# Minibinder variants against a Gemmataceae DUF2384 protein

The target was a DUF2384 domain-containing protein from a Gemmataceae bacterium.

Target sequence: MEQLLETLPGADADVSRFQTLAQQWKKETAHVSNIGKKALHPAYQEIIGMGKAVVSLLLAELRREPDDWFWALHAITGAKPVPAANRGNLNEMAAAWLKWGSDQGYQV

Starting binder sequence: SEELSEEEELEKELKKFDKMVDRQVNKMRKKHGKSWDKYEKMFKSDPKAYLKLYKKVLKVLKKRFPDMSEDELVDMLFEMLAVILELYAN

Here is the predicted structure of the unmutated complex.
Amino acid sequence: MEQLLETLPGADADVSRFQTLAQQWKKETAHVSNIGKKALHPAYQEIIGMGKAVVSLLLAELRREPDDWFWALHAITGAKPVPAANRGNLNEMAAAWLKWGSDQGYQV
Amino acid sequence: SEELSEEEELEKELKKFDKMVDRQVNKMRKKHGKSWDKYEKMFKSDPKAYLKLYKKVLKVLKKRFPDMSEDELVDMLFEMLAVILELYAN
Repeated sequence: MEQLLETLPGADADVSRFQTLAQQWKKETAHVSNIGKKALHPAYQEIIGMGKAVVSLLLAELRREPDDWFWALHAITGAKPVPAANRGNLNEMAAAWLKWGSDQGYQV
Repeated sequence: SEELSEEEELEKELKKFDKMVDRQVNKMRKKHGKSWDKYEKMFKSDPKAYLKLYKKVLKVLKKRFPDMSEDELVDMLFEMLAVILELYAN
């Protein structure tokens, strides 16, 4: 049993790093409404740099607390699941990405 | 004195940054139209703050892409901003 837990993906290191970066990003952009400025934040860019390892984490965070993760998800996956009519609506954009995640086999 | 020299160096960096922003906005405007006026206004509204963010982001990107030149990283950054505009535009 312990060996199975130890052979699960190295997700605990990725989870810890993601949580640290996401918390830093949210704290430091809490009063920022400009999406370009939010996405320029170094912690946001580091999350993108973690690549596909953080897709499930981004989707889980998007479900827990919808936020501006859409560019990170697009930058990592290349997907564009949000219909044009729903762009600019945070909850509709989050729903589209969560449906995309379910369709791709992510646990959302 | 020495403080004046530091202020002169910052002013040189701000002028270089402003020219780079002008070049990139013009490049993106040709590709994507007038939607880039918002980004031009954004960068010019607080140049010191955006220069600081830009330098921090380039540092992160340089570590991730050590073989890319600064010009290539800047082009990539502004193409990412173009995608952001499309993802949020209705």

All structures and outcomes here were predicted by computer rather than measured, and real binding may differ.

1. The first variant carried L85F, at a position in binder helix 4 where leucine had no consistent contact with the target. Predicted binding was essentially unchanged, and the starting design remained the running best. The phenylalanine reached target I35 and G36, and binder Y50 picked up a hydrogen bond to target N34, but these additions brought no evident benefit.

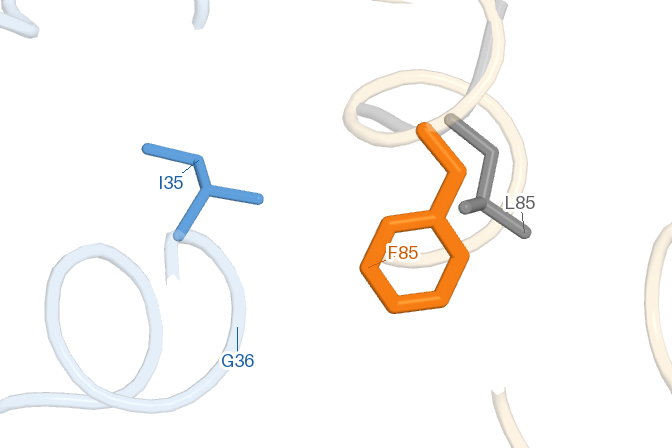
Binder L85F beside target I35 and G36, with the old side chain in gray, the new one in orange and target residues in blue. The close-ups each come from a single predicted structure, whose polar contacts are dashed; the description keeps to bonds found in a majority of the models.

2. V57L lengthened a helix 3 valine that rested against target L40, P42 and Q45. The result was a large predicted loss. The binder could no longer be placed reliably on the target, which suggests that the space occupied by the compact valine had little room for a longer side chain.

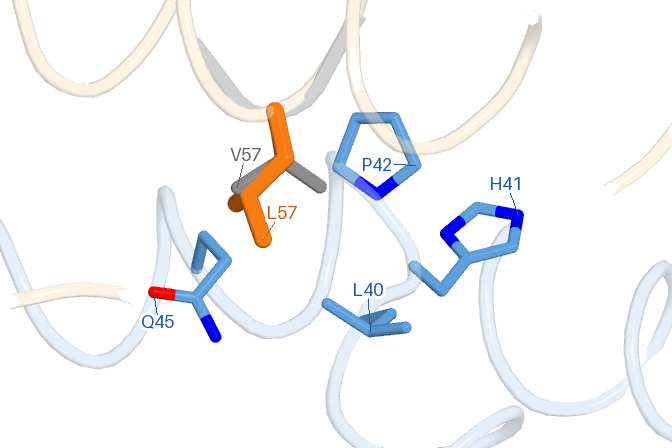
V57L laid onto the earlier design's pose, with target L40, H41, P42 and Q45.

3. E86Q removed the charge from a helix 4 glutamate that formed a salt bridge with target K80 and a backbone hydrogen bond to target R87. A large predicted loss followed. No dependable bound arrangement emerged. Since glutamine is nearly the same size as glutamate, the missing negative charge was the likely cause.

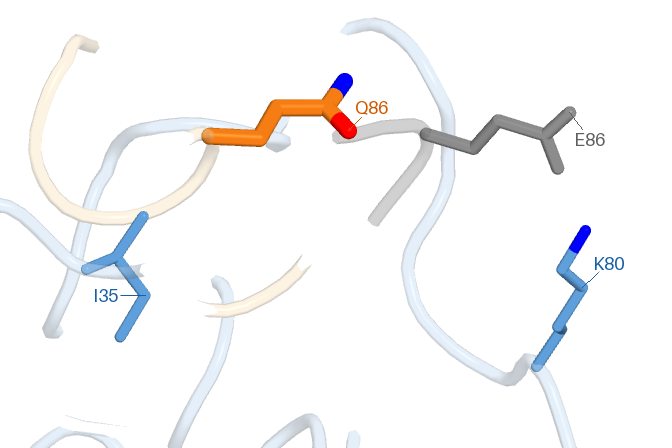
E86Q superimposed on the earlier pose, near target I35 and K80.

4. V60D/A89W changed a helix 3 valine lying against target P42, Q45 and E46, along with an alanine in the binder's terminal loop that grazed target A84 and R87. Together they produced a large predicted loss. The binder's position became uncertain. Aspartate may have been repelled by target E46, or tryptophan may have been too bulky, but neither replacement was tried alone.

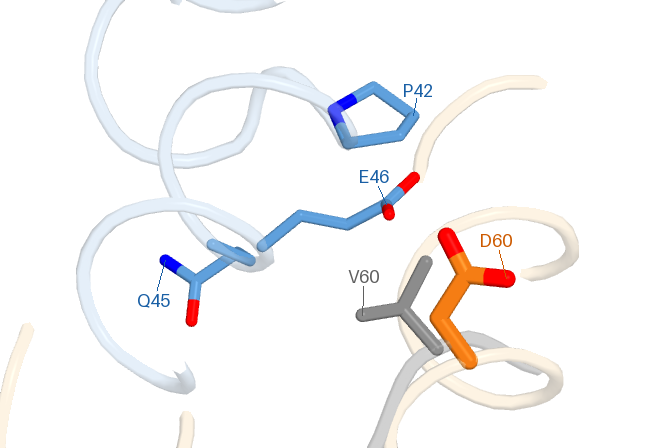
V60D placed on the earlier pose, with target P42, Q45 and E46.

5. Y88F took the hydroxyl off a helix 4 tyrosine that sat among target I35, D68, F70 and M93 and hydrogen-bonded to D68. The predicted loss was large. The model found no trustworthy fit for this variant. Phenylalanine keeps the ring, so the hydrogen bond to target D68 was probably an important anchor.

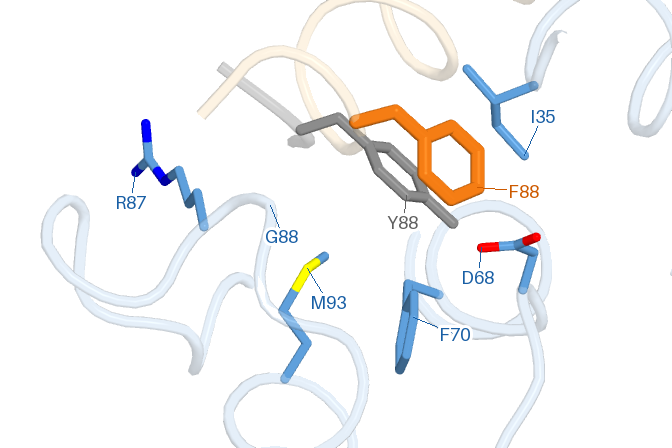
Y88F overlaid on the earlier pose, among target I35, D68, F70, R87, G88 and M93.

6. M80Q put a polar amide in place of a helix 4 methionine that leaned on target W71. This gave a large predicted gain, and the variant became the running best. Glutamine stayed against target W71 while forming hydrogen bonds to it and to target Q45. It probably suited the site by offering a reach similar to methionine's while also satisfying nearby polar groups.

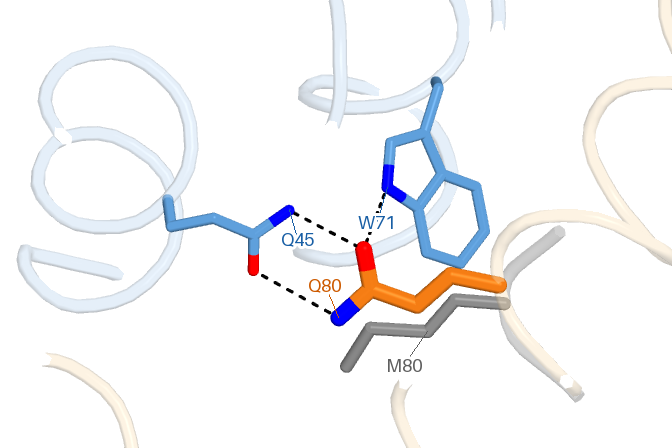
M80Q with target Q45 and W71.

7. I84V shortened a helix 4 isoleucine in contact with target I35 and W71. Against the new running best, it showed a predicted loss. Valine still touched both residues, but binder L87 lost its contact with target K80. The smaller side chain may have filled this hydrophobic patch less completely.

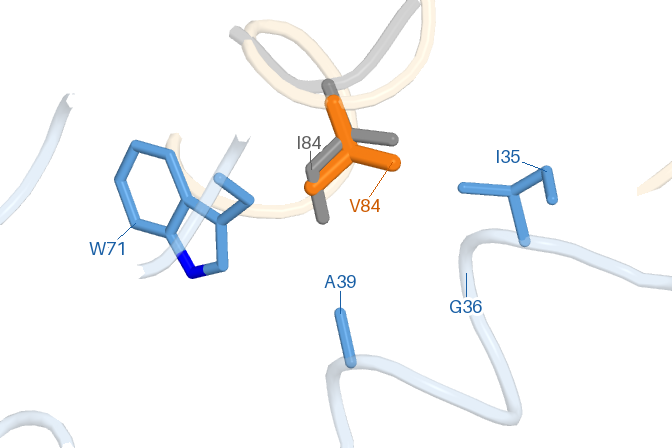
I84V with target I35, G36, A39 and W71.

8. R64K exchanged one positive side chain for another in helix 3, where arginine lay against target I48 and G49. The variant suffered a large predicted loss. Its placement on the target was unresolved, so positive charge alone was evidently insufficient. Arginine's broad, flat end may have covered this surface in a way that lysine could not.

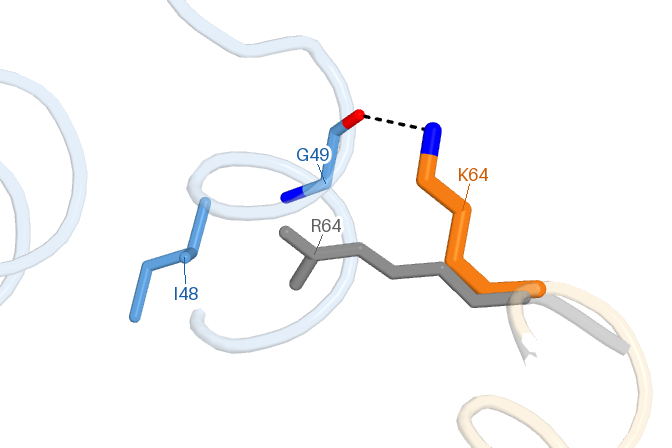
R64K beside target I48 and G49.

9. L81T/I84L altered two helix 4 residues, the leucine touching target G36 and L40 and the isoleucine touching target I35 and W71. The pair led to a predicted loss. Threonine only brushed target L40 and W71, while the new leucine kept the isoleucine's partners and added target A39. Binder M42 and F43 reached target G36 and L40, respectively, and binder D46 formed a salt bridge with target K37. However, binder L53 left target L40, binder V83 left target W71, and binder Q80 lost its hydrogen bond to target Q45. The rearrangement apparently cost more than it supplied, though neither replacement could be singled out.

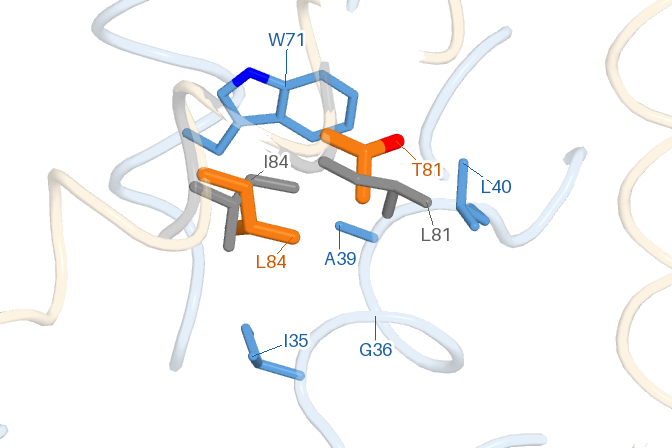
L81T/I84L with target I35, G36, A39, L40 and W71.

10. L53Y introduced an aromatic ring where a helix 3 leucine met target L40 and P42. It came out as a predicted loss. Tyrosine held on to target L40 but traded P42 for K37 and H41. Leucine's fit beside the proline may have been worth more than the ring's wider reach.

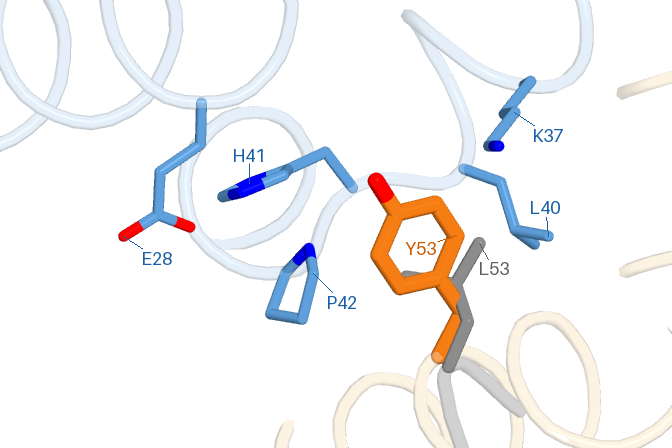
L53Y with target E28, K37, L40, H41 and P42.

11. L53E placed a negative charge at the same position, again replacing the leucine next to target L40 and P42. This time the predicted loss was large. The binder had no well-defined position on the target. A carboxylate is costly to remove from water, and these nonpolar neighbors probably offered little in return.

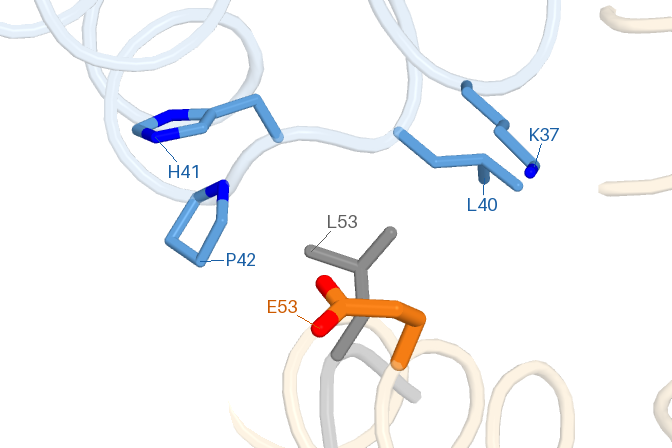
L53E laid onto the earlier pose, with target K37, L40, H41 and P42.

12. R64Y substituted tyrosine for the helix 3 arginine that lay against target I48 and G49. A predicted gain made this variant, which also carried M80Q, the running best. Tyrosine settled against target E46 and G49 and hydrogen-bonded to target R17 and E46. Binder K63 formed a salt bridge with target E46, although it also approached the like-charged target R17, and the salt bridge from binder E86 to target K80 reappeared. The ring plausibly supplied the flat surface that lysine had lacked, with a hydroxyl able to both donate and accept hydrogen bonds.

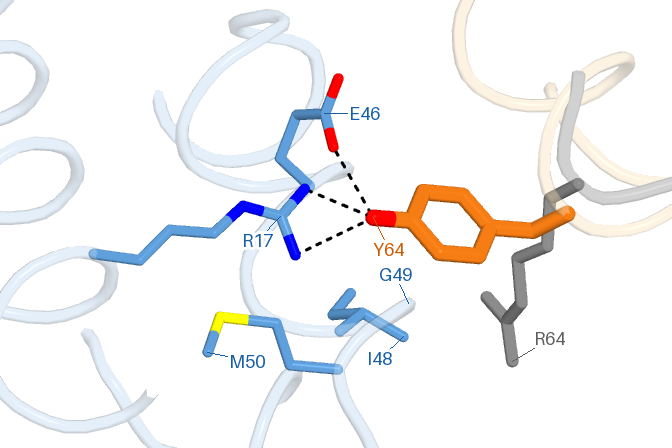
R64Y with target R17, E46, I48, G49 and M50.

13. A89L enlarged the terminal loop alanine that lightly touched target A84 and R87. It caused a large predicted loss. Leucine found no lasting partner on the target. Binder E86 lost its salt bridge with target K80, and the hydrogen bond between the backbones of binder Y88 and target G88 disappeared. The added bulk may have unsettled the end of helix 4.

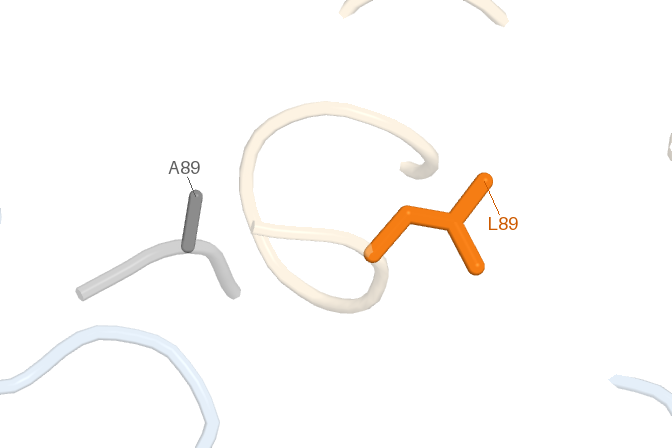
A89L, with the old binder laid onto the new pose and no target residue close enough to be drawn.

14. L87Y replaced a helix 4 leucine nestled against target W71, H74 and K80. Here too there was a large predicted loss. Tyrosine left those partners and only skimmed target R87, G88 and M93. Binder I84 gained contact with target G36, but binder M42, E86 and Y88 lost their respective links to target N34, K80 and G88. The long, polar-tipped ring probably did not fit the leucine's site.

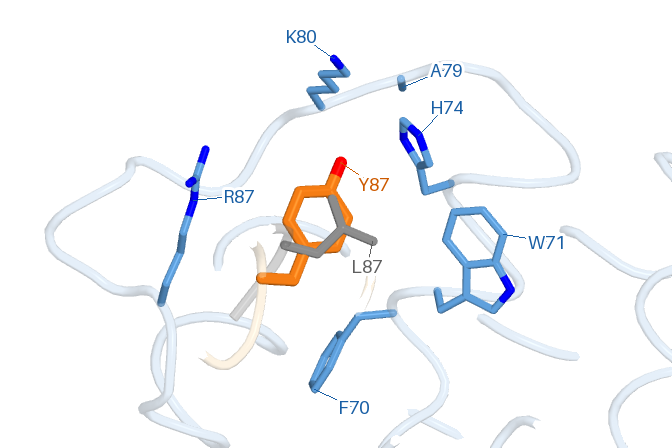
L87Y with target F70, W71, H74, A79, K80 and R87.

15. N90D made the binder's last residue acidic, replacing an asparagine that lay against target R87 and hydrogen-bonded to its backbone. The prediction was about level, and the running best was retained. Aspartate made only glancing contact with target A84 and R87. Binder E86 gained a backbone hydrogen bond to target R87 as binder Y88 lost its own to target G88, so the changes may have roughly canceled.

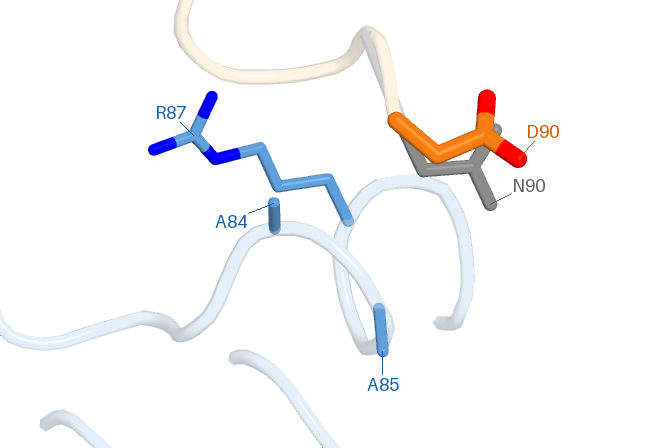
N90D near target A84, A85 and R87.

16. K56E/L87F reversed the charge of a helix 3 lysine touching target P42 and replaced the helix 4 leucine next to target W71, H74 and K80. The combination brought a large predicted loss. Glutamate still touched target P42, while phenylalanine lay against target F70, W71 and H74. Binder F43 reached target L40, and binder Y88 lost its backbone hydrogen bond to target G88. As with L87Y, a ring may have disturbed the end of the helix, but the charge reversal could also have been responsible.

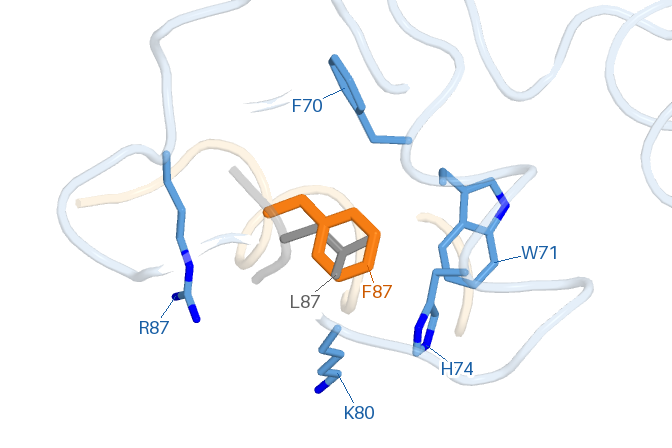
L87F with target F70, W71, H74, K80 and R87.

17. Y50M/A89S changed a helix 3 tyrosine that touched and hydrogen-bonded to target K37, together with the loop alanine at the edge of target A84 and R87. The variant yielded a predicted gain, and both replacements entered the running best. Serine made a backbone hydrogen bond to target R87, whereas methionine scarcely reached target K37 and binder M42 lost contact with target N34. A small polar residue may have secured the loop without crowding it, although the contributions of the two replacements were not separated.

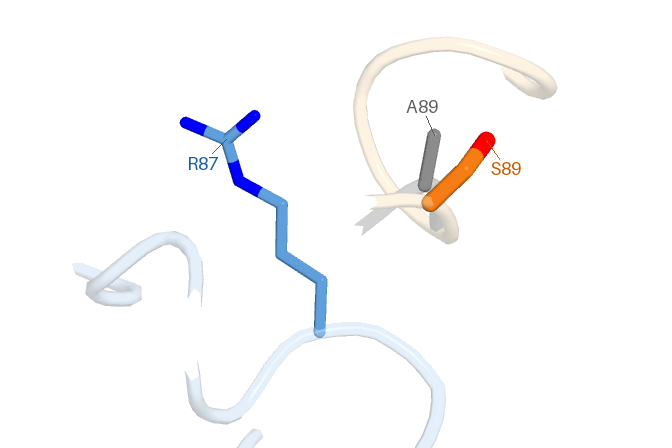
A89S beside target R87.

18. L81F/E86A replaced two helix 4 residues, the leucine against target G36 and L40 and the glutamate that paired with target K80 and made a backbone hydrogen bond to target R87. The outcome was a large predicted loss. No convincing complex was obtained. Removing the charge may have hurt as it seemed to in E86Q, and phenylalanine may have crowded the target helix, but their shares were unknown.

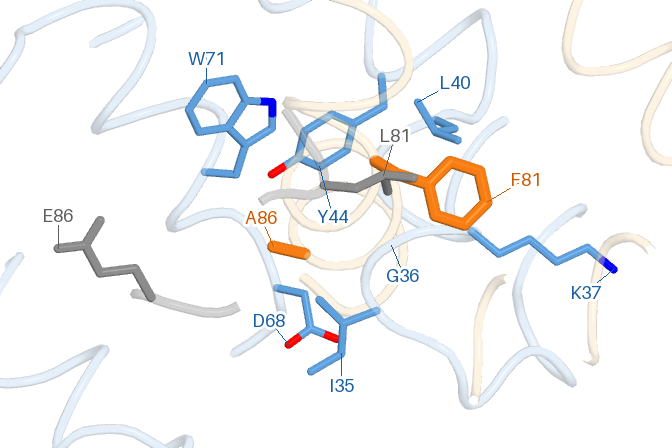
L81F/E86A overlaid on the earlier pose, with target I35, G36, K37, L40, Y44, D68 and W71.

The best design overall was variant 17, which carried Y50M/R64Y/M80Q/A89S. It showed a large predicted gain over the start and had a confidently modelled interface.

Final binder sequence: SEELSEEEELEKELKKFDKMVDRQVNKMRKKHGKSWDKYEKMFKSDPKAMLKLYKKVLKVLKKYFPDMSEDELVDMLFEQLAVILELYSN

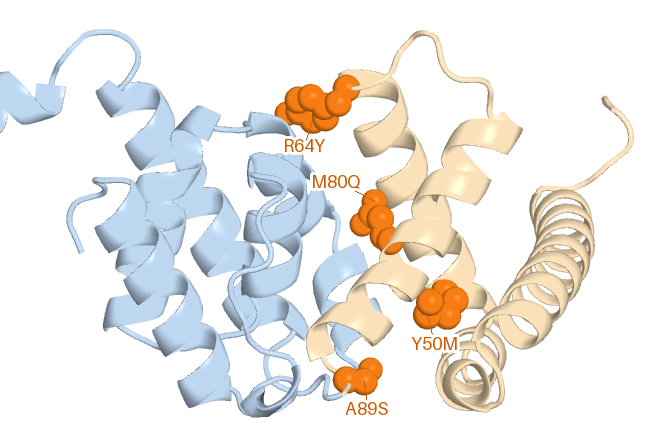
The whole final complex, with the target in pale blue, the binder in pale orange and the side chains that differ from the start as orange spheres.

The predictions favored a binder that met this target through helices 3 and 4, with closely fitting aliphatic side chains and well-placed polar groups. In helix 3, they favored leucine at 53 and valine at 57 and 60, covering the target surface around L40, P42 and Q45. At binder position 64, tyrosine's flat ring and hydrogen bonds to target R17 and E46 were preferred to arginine, and arginine to lysine.

In helix 4, the preferred residues were glutamine at 80 for hydrogen bonds to target Q45 and W71, a negative charge at 86 opposite target K80, and tyrosine at 88 with its hydroxyl on target D68. Binder L81, V83, I84 and L87 supplied the nonpolar contacts around target I35, L40 and W71. A small serine at 89, beside target R87, was favored in combination with methionine at binder position 50.

The predictions argued against extra bulk at binder positions 53, 57, 87 and 89, a shorter side chain at 84, an acid at 53 and possibly 60, and removal of the charge at 86 or the hydroxyl at 88. Extra contacts alone, as with L85F, did not ensure a predicted gain.